Client: My target is a CGNR zinc finger domain-containing protein from Actinomycetes: MIGEPLAVDLTNTRPLCPDGVHDLLENAADAGVWLAAQPDRIGVLGRGEANRLTERDVADLHDIRDAVNAALEPVRHGRRPPASALRALNDAQRAAPAIQEARWTRGAVTAAPVRSGTPGQRLAARFAEAAAELLSDPAVTTIRECYSEPCVMLFLPTNPRRRWCSAEICGNRARVARYYQRHKQR

The starting minibinder has 64 residues: DELYKKLKKYKYILFYIMGLEDQKAYLKSKKKLKKFYKKTNDVDDLRDFFISLVKEYYEYKKSQ

Computed backbone of the complex, before any changes:
Amino acid sequence: MIGEPLAVDLTNTRPLCPDGVHDLLENAADAGVWLAAQPDRIGVLGRGEANRLTERDVADLHDIRDAVNAALEPVRHGRRPPASALRALNDAQRAAPAIQEARWTRGAVTAAPVRSGTPGQRLAARFAEAAAELLSDPAVTTIRECYSEPCVMLFLPTNPRRRWCSAEICGNRARVARYYQRHKQR
Amino acid sequence: DELYKKLKKYKYILFYIMGLEDQKAYLKSKKKLKKFYKKTNDVDDLRDFFISLVKEYYEYKKSQ
Repeated sequence: MIGEPLAVDLTNTRPLCPDGVHDLLENAADAGVWLAAQPDRIGVLGRGEANRLTERDVADLHDIRDAVNAALEPVRHGRRPPASALRALNDAQRAAPAIQEARWTRGAVTAAPVRSGTPGQRLAARFAEAAAELLSDPAVTTIRECYSEPCVMLFLPTNPRRRWCSAEICGNRARVARYYQRHKQR
Repeated sequence: DELYKKLKKYKYILFYIMGLEDQKAYLKSKKKLKKFYKKTNDVDDLRDFFISLVKEYYEYKKSQ
């Protein structure tokens, strides 16, 4: 496993960097790279589709990210999420449900989940599924925010001593902030 | 410039993927990415090189 649970990784696509908030899903090209960096965990795009995302696909990805954010923050604190956030997760899954497709291939039956719809619909459904799994897991209340105050990164600690989402980013923030002040000050 | 903006995002993704779990792999990959960035003018080549670094890391972790 690389990174955090898939739903947590989605919420962490807007890191606070020294020069402001960066959106790793800003446009189709950026979203494609982020998705390609997690090939086995996503599993709903065909070959080359990450390189061919449309603006609509990116908008669908943004919408599901917003729904996950809206649900996760209250739920990790043991509070009721907005009904509209849960509805958005459920609607995304209904739009592109996973069907276990059985095939006879090279002398064996194989089964794998298959989703129909646009790349954006399949991505939204996959992240909605991951979010439903996370939100319903008792461990969801152990998700921590990074100790560095303006950082918005969330993580699920497998090591109880882990305090920071990233020591290099959050521990070095003051030094990098001074660097950007020197390079963009006007 | 567009190439530098991509470099920044890719460095963050490397750090997110590798950071605390394997600091040596992160630093090595970051150096390789920065060296390649200095040699290219092509956004697509930088992207492809970055993806190759990520794939190499996943294969390494599978062998652990």

Where do they meet?

Consultant: Binder helix 1 runs past the target's acidic Asp19, Glu26 and Asp30 and nonpolar Pro15, Leu24, Met153 and Ile169. Helix 3 covers target Val33, Ala36 and Ala37. All structures and binding effects here come from computation rather than experiment.

Client: Each round mutates the best binder so far, the reference. What does p.Tyr12Ile do in helix 1?

Consultant: It brings a large predicted gain and becomes the reference. Isoleucine keeps tyrosine's contacts with target Pro15 and Leu24, exchanging Ile169 for Cys17 and His22 as the binder shifts. A compact hydrophobic side chain probably fits better.

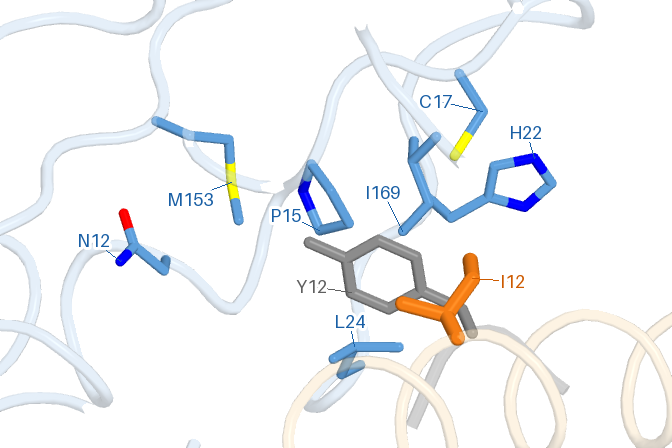
Position 12 in p.Tyr12Ile, with the old side chain gray, the new orange, and target residues including Pro15 and Leu24 blue. In every panel, a dashed line is a polar contact in that particular model; only those that persist from model to model count as bonds in the text.

Client: And p.Lys8His with p.Ile12Gln?

Consultant: That pair is predicted to impair binding severely. Lys8 had paired with target Asp19, and Ile12 had covered nonpolar surface. Losing either could matter, but the variant cannot be placed reliably, so its contacts are unknown.

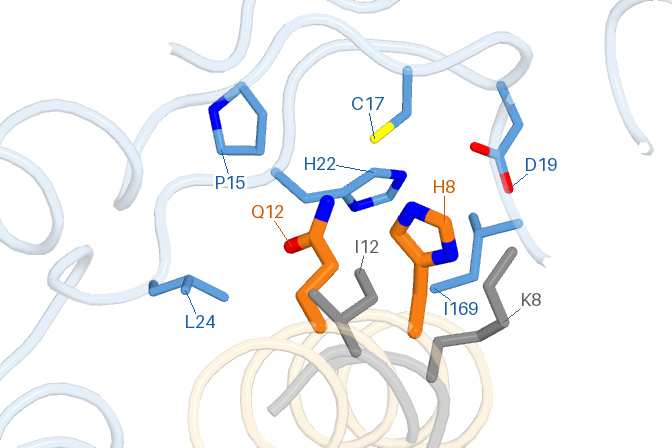
The sites of p.Lys8His and p.Ile12Gln, with target Pro15, Asp19 and Leu24.

Client: What about p.Tyr10Leu?

Consultant: It is a poorer predicted binder. Tyrosine rests against target Val33, which leucine only grazes, suggesting that the ring's reach matters.

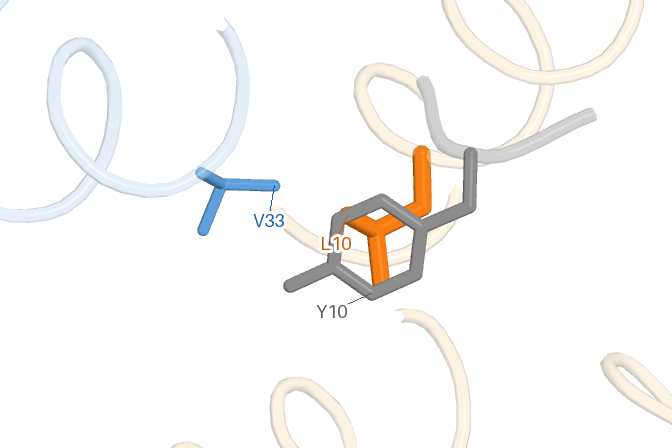
The p.Tyr10Leu mutation beside target Val33.

Client: Further along helix 1, how do p.Phe15Glu and p.Leu20Arg fare?

Consultant: Together they are predicted to improve binding, and both are kept. Where phenylalanine touched target Ser166, glutamate hydrogen-bonds to it and to the backbone of Ala167 and Glu168. Position 20 leaves target Arg162 for a salt bridge with Glu4 and contact with Trp164. This round alone cannot apportion credit.

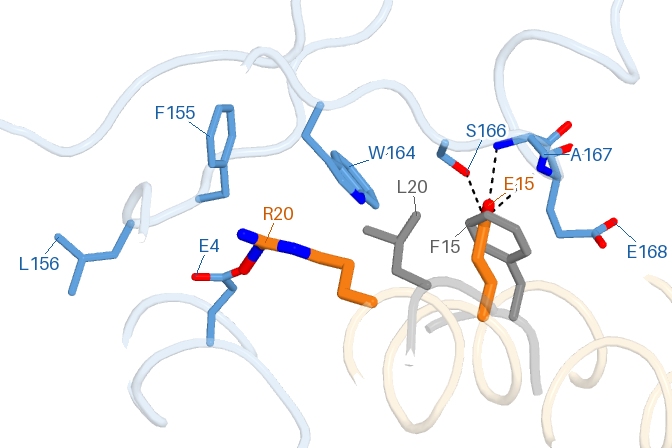
Mutations p.Phe15Glu and p.Leu20Arg, with target Glu4, Trp164 and Ser166.

Client: Suppose p.Glu15Phe restores the ring?

Consultant: Predicted binding is about level, so Glu15 stays. The binder shifts, and phenylalanine meets target Cys165 in place of glutamate's hydrogen bonds. That points to Arg20 as the source of the preceding gain.

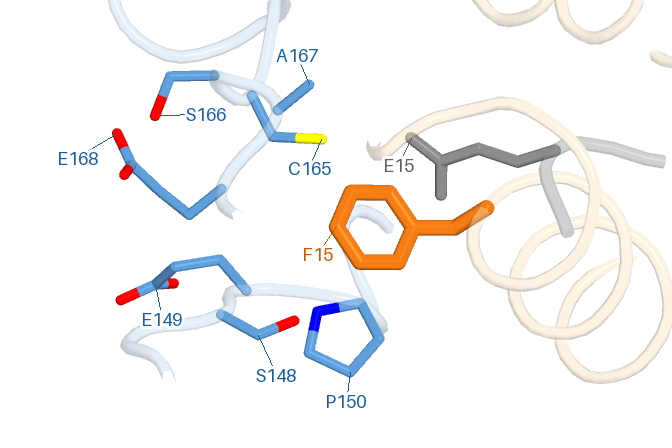
The p.Glu15Phe mutation near target Cys165, Ser166 and Glu168.

Client: And p.Glu15Tyr?

Consultant: A large predicted loss follows. Tyrosine lies against target Ser166 and Ile169 without glutamate's hydrogen bonds, and binder Tyr26 loses its bond to target Glu168. Since phenylalanine is tolerated, the extra hydroxyl may be hard to accommodate.

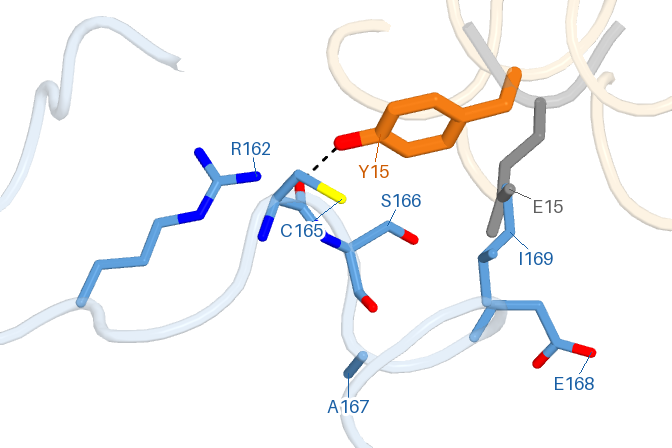
The p.Glu15Tyr mutation near target Ser166, Glu168 and Ile169.

Client: What of p.Lys9Arg, with p.Tyr58Gln in helix 3?

Consultant: The result is a much poorer predicted binder. Arginine retains the salt bridges to target Glu26 and Asp30 but loses Leu24. Glutamine retains the bond to target Ala37's backbone but loses Ile2. With those polar links intact, lost packing at either position may be responsible.

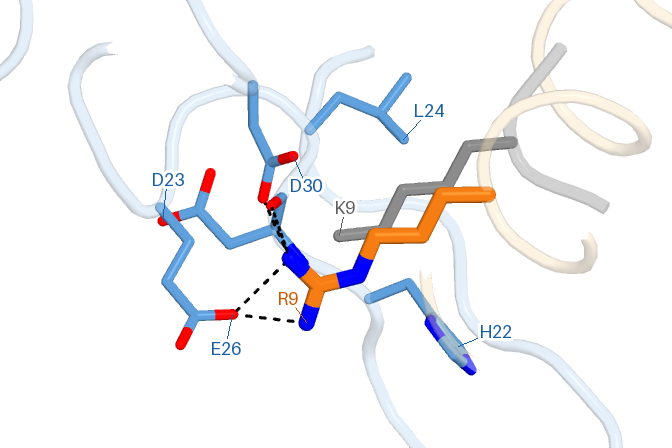
The p.Lys9Arg mutation with target Leu24, Glu26 and Asp30.

Client: How does p.Ile13Arg do?

Consultant: It is predicted to impair binding greatly. Isoleucine had sat against target Trp34, where a long, charged side chain is probably unwelcome. No dependable bound arrangement emerges to confirm that.

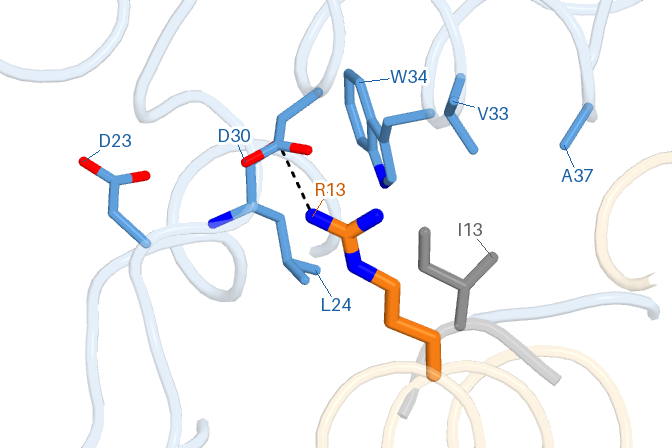
The site of p.Ile13Arg, with target Leu24 and Trp34.

Client: And p.Ile51Leu, in helix 3?

Consultant: This is a better predicted binder and the new reference. The side chain's contact moves from target Val33 to Ala36. Both residues are equally large and nonpolar, so leucine's different branching presumably suits this surface.

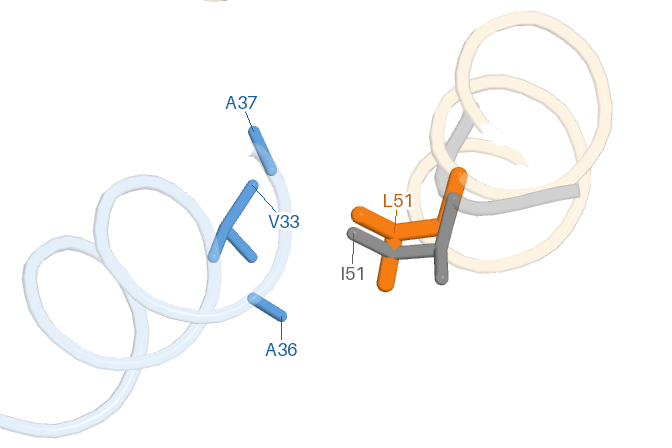
The p.Ile51Leu mutation beside target Val33, Ala36 and Ala37.

Client: What happens with p.Phe50Trp and p.Leu51Tyr?

Consultant: They cause a large predicted loss. Tryptophan adds target Ala37, while tyrosine adds target Val33 and a hydrogen bond to target Asn51. However, binder Val54 and Ile12 lose target Ala37 and Pro15, respectively. The bigger rings may prop the surfaces apart.

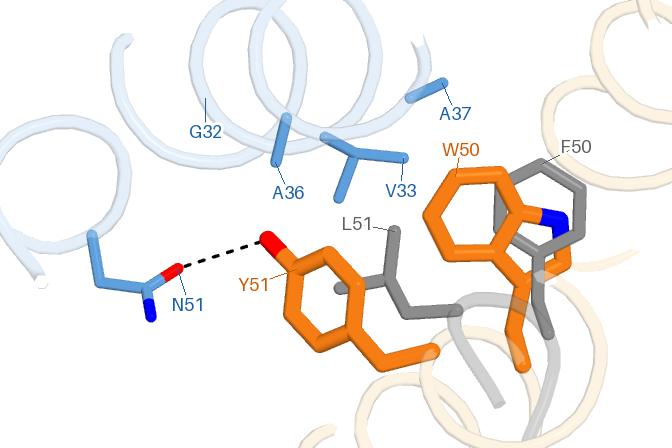
Mutations p.Phe50Trp and p.Leu51Tyr, with target Val33, Ala37 and Asn51.

Client: How does p.Glu15Phe fare now that Leu51 is present?

Consultant: Predicted binding is essentially unchanged, and the reference stands. In a shifted pose, the ring nestles among target Pro150, Met153, Cys165, Ile169 and Cys170. That packing seems only to offset the hydrogen bonds it replaces.

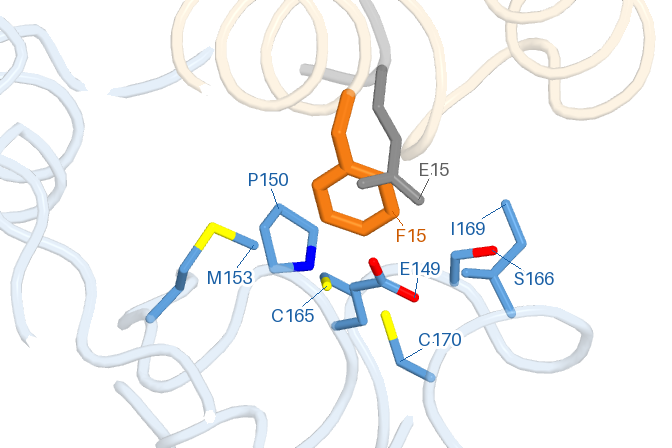
The p.Glu15Phe mutation among target Pro150, Met153 and Ile169.

Client: What about p.Ile12Trp with p.Ile17Val?

Consultant: The predicted loss is large. Tryptophan keeps target Pro15 and trades Ile169 for Leu24 and Met153, while valine, like isoleucine, scarcely reaches target Ile2 and Ala37. Excess bulk at position 12 would fit the tyrosine result, though neither mutation is isolated.

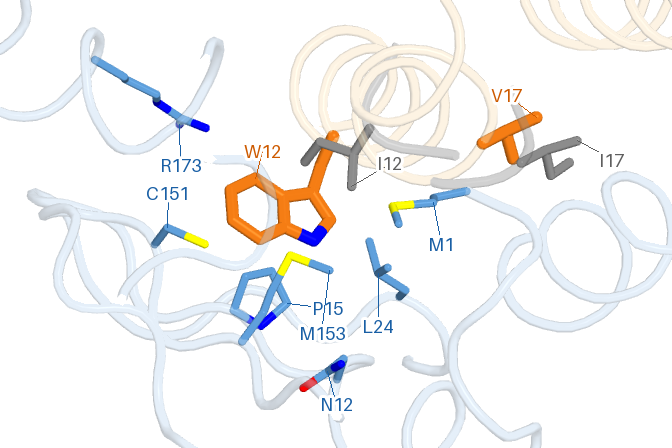
Mutations p.Ile12Trp and p.Ile17Val, with target Pro15, Leu24 and Met153.

Client: And p.Glu15Phe together with p.Tyr16Gln?

Consultant: They yield a predicted gain, and both enter the reference. Glutamine keeps tyrosine's contact with target Met153 and adds hydrogen bonds to target Trp34 and the Asn12 backbone. The binder shifts, and Phe15 replaces glutamate's bonds with packing around target Pro150, Met153 and Ile169. Phe15 alone was neutral, so Gln16 appears decisive, at least in its company.

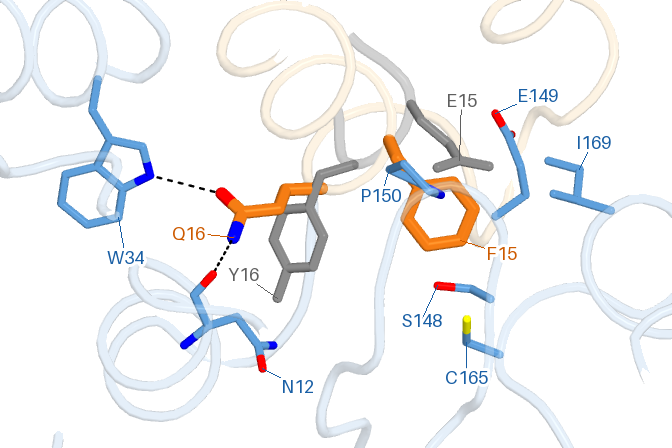
Mutations p.Glu15Phe and p.Tyr16Gln, with target Asn12, Trp34 and Pro150.

Client: What do p.Ile17Val and p.Leu51Ser do?

Consultant: They are predicted to impair binding. Valine only brushes target Ala37, which isoleucine had reached, and serine gives up leucine's hold on Ala36 and Ala37. Both shorter side chains probably leave this nonpolar patch less covered.

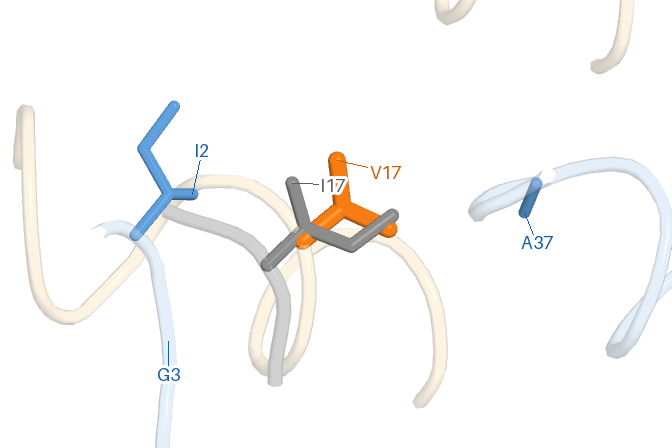
The p.Ile17Val mutation near target Ile2 and Ala37.

Client: How about p.Lys9Gln?

Consultant: That makes a far poorer predicted binder. Glutamine still touches target Leu24, but lacks lysine's salt bridges to Glu26 and Asp30 and its bond to the Asp23 backbone. Positive charge seems important against this acidic patch.

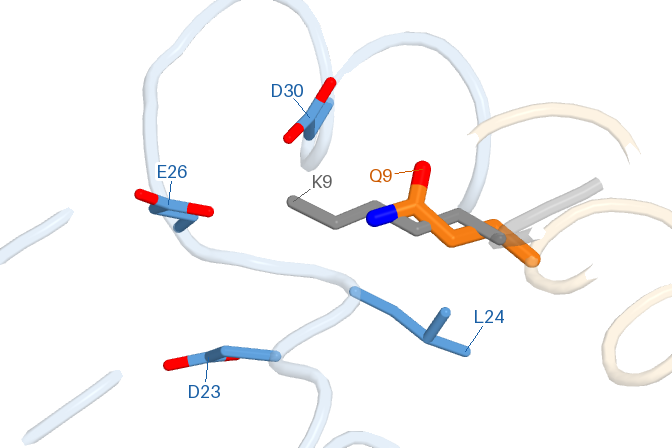
The p.Lys9Gln mutation with target Asp23, Glu26 and Asp30.

Client: And p.Lys8Met, with p.Gln23Met in helix 2?

Consultant: Predicted binding holds steady, and neither is kept. Met8 retains target His22 but loses the Asp19 salt bridge. Met23 retains target Ile169 and swaps a hydrogen bond to Ser166 for contact with Glu168. Those polar links may be dispensable, or the effects may cancel.

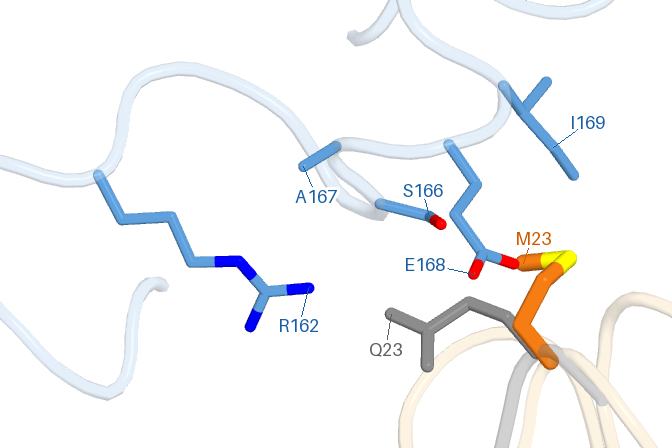
The p.Gln23Met mutation near target Ser166, Glu168 and Ile169.

Client: What comes of p.Phe15Tyr with p.Gln16Phe?

Consultant: A predicted loss. Tyrosine bonds to the backbone of target Cys165 but leaves Pro150, Met153 and Ile169. Phe16 touches target Asn12, Leu24 and Met153, yet its ring cannot supply glutamine's hydrogen bonds. Either change could be costly.

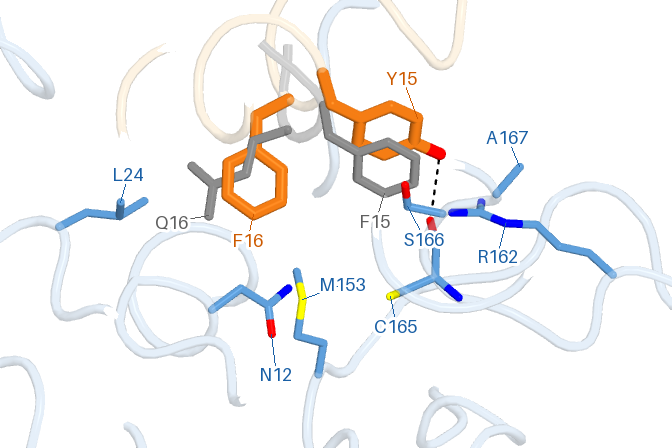
Mutations p.Phe15Tyr and p.Gln16Phe, with target Asn12, Met153 and Cys165.

Client: And p.Ile17Asn with p.Phe50Asp?

Consultant: These are predicted to impair binding sharply. Both original residues touched target Ala37, and Phe50 also covered Val33. Burying polar groups there is probably unfavorable, although no trustworthy pose is available to show new contacts.

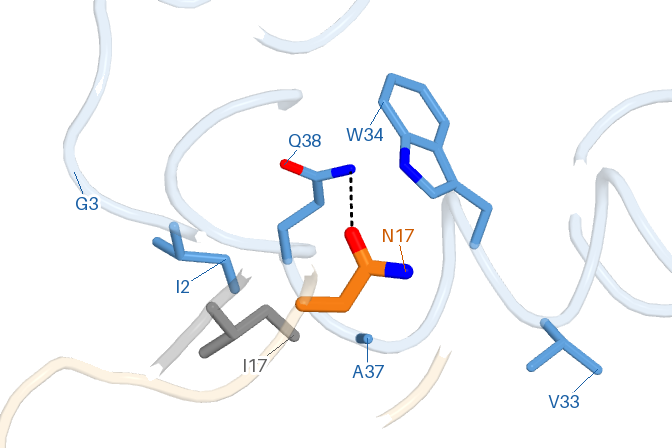
The site of p.Ile17Asn, with target Ile2, Val33 and Ala37.

Client: Which design comes out best?

Consultant: The one carrying p.Tyr12Ile, p.Tyr16Gln, p.Leu20Arg and p.Ile51Leu, with position 15 back at phenylalanine. It is a far better predicted binder than the start, with a confidently modelled interface: DELYKKLKKYKIILFQIMGREDQKAYLKSKKKLKKFYKKTNDVDDLRDFFLSLVKEYYEYKKSQ

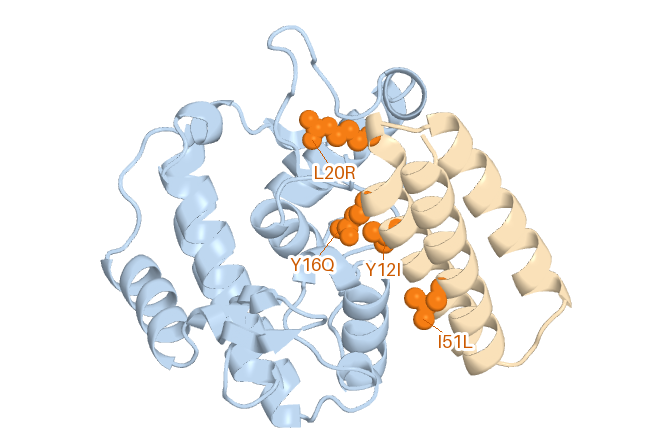
The whole final complex, with the target pale blue, the binder pale orange and side chains differing from the start as orange spheres.

Client: So what does this target want from a binder?

Consultant: On helix 1, the predictions favor compact hydrophobic residues at 12 and 13, against target Pro15, Leu24 and Trp34. Around them they favor matched polar groups: Lys9 for target Glu26 and Asp30, Gln16 for target Asn12 and Trp34, and Arg20 for target Glu4. Position 15 accepts either phenylalanine's packing or glutamate's hydrogen bonds. Binder Tyr10, Ile17, Phe50, Leu51 and Tyr58 supply nonpolar cover for target Val33, Ala36 and Ala37.

The predictions disfavor glutamine at 9, leucine at 10, tyrosine at 12 or 15, and arginine at 13. Less certainly, because the evidence comes from paired mutations, they also disfavor polar residues at 12, 17, 50 and 51, and bulkier rings at 50 and 51.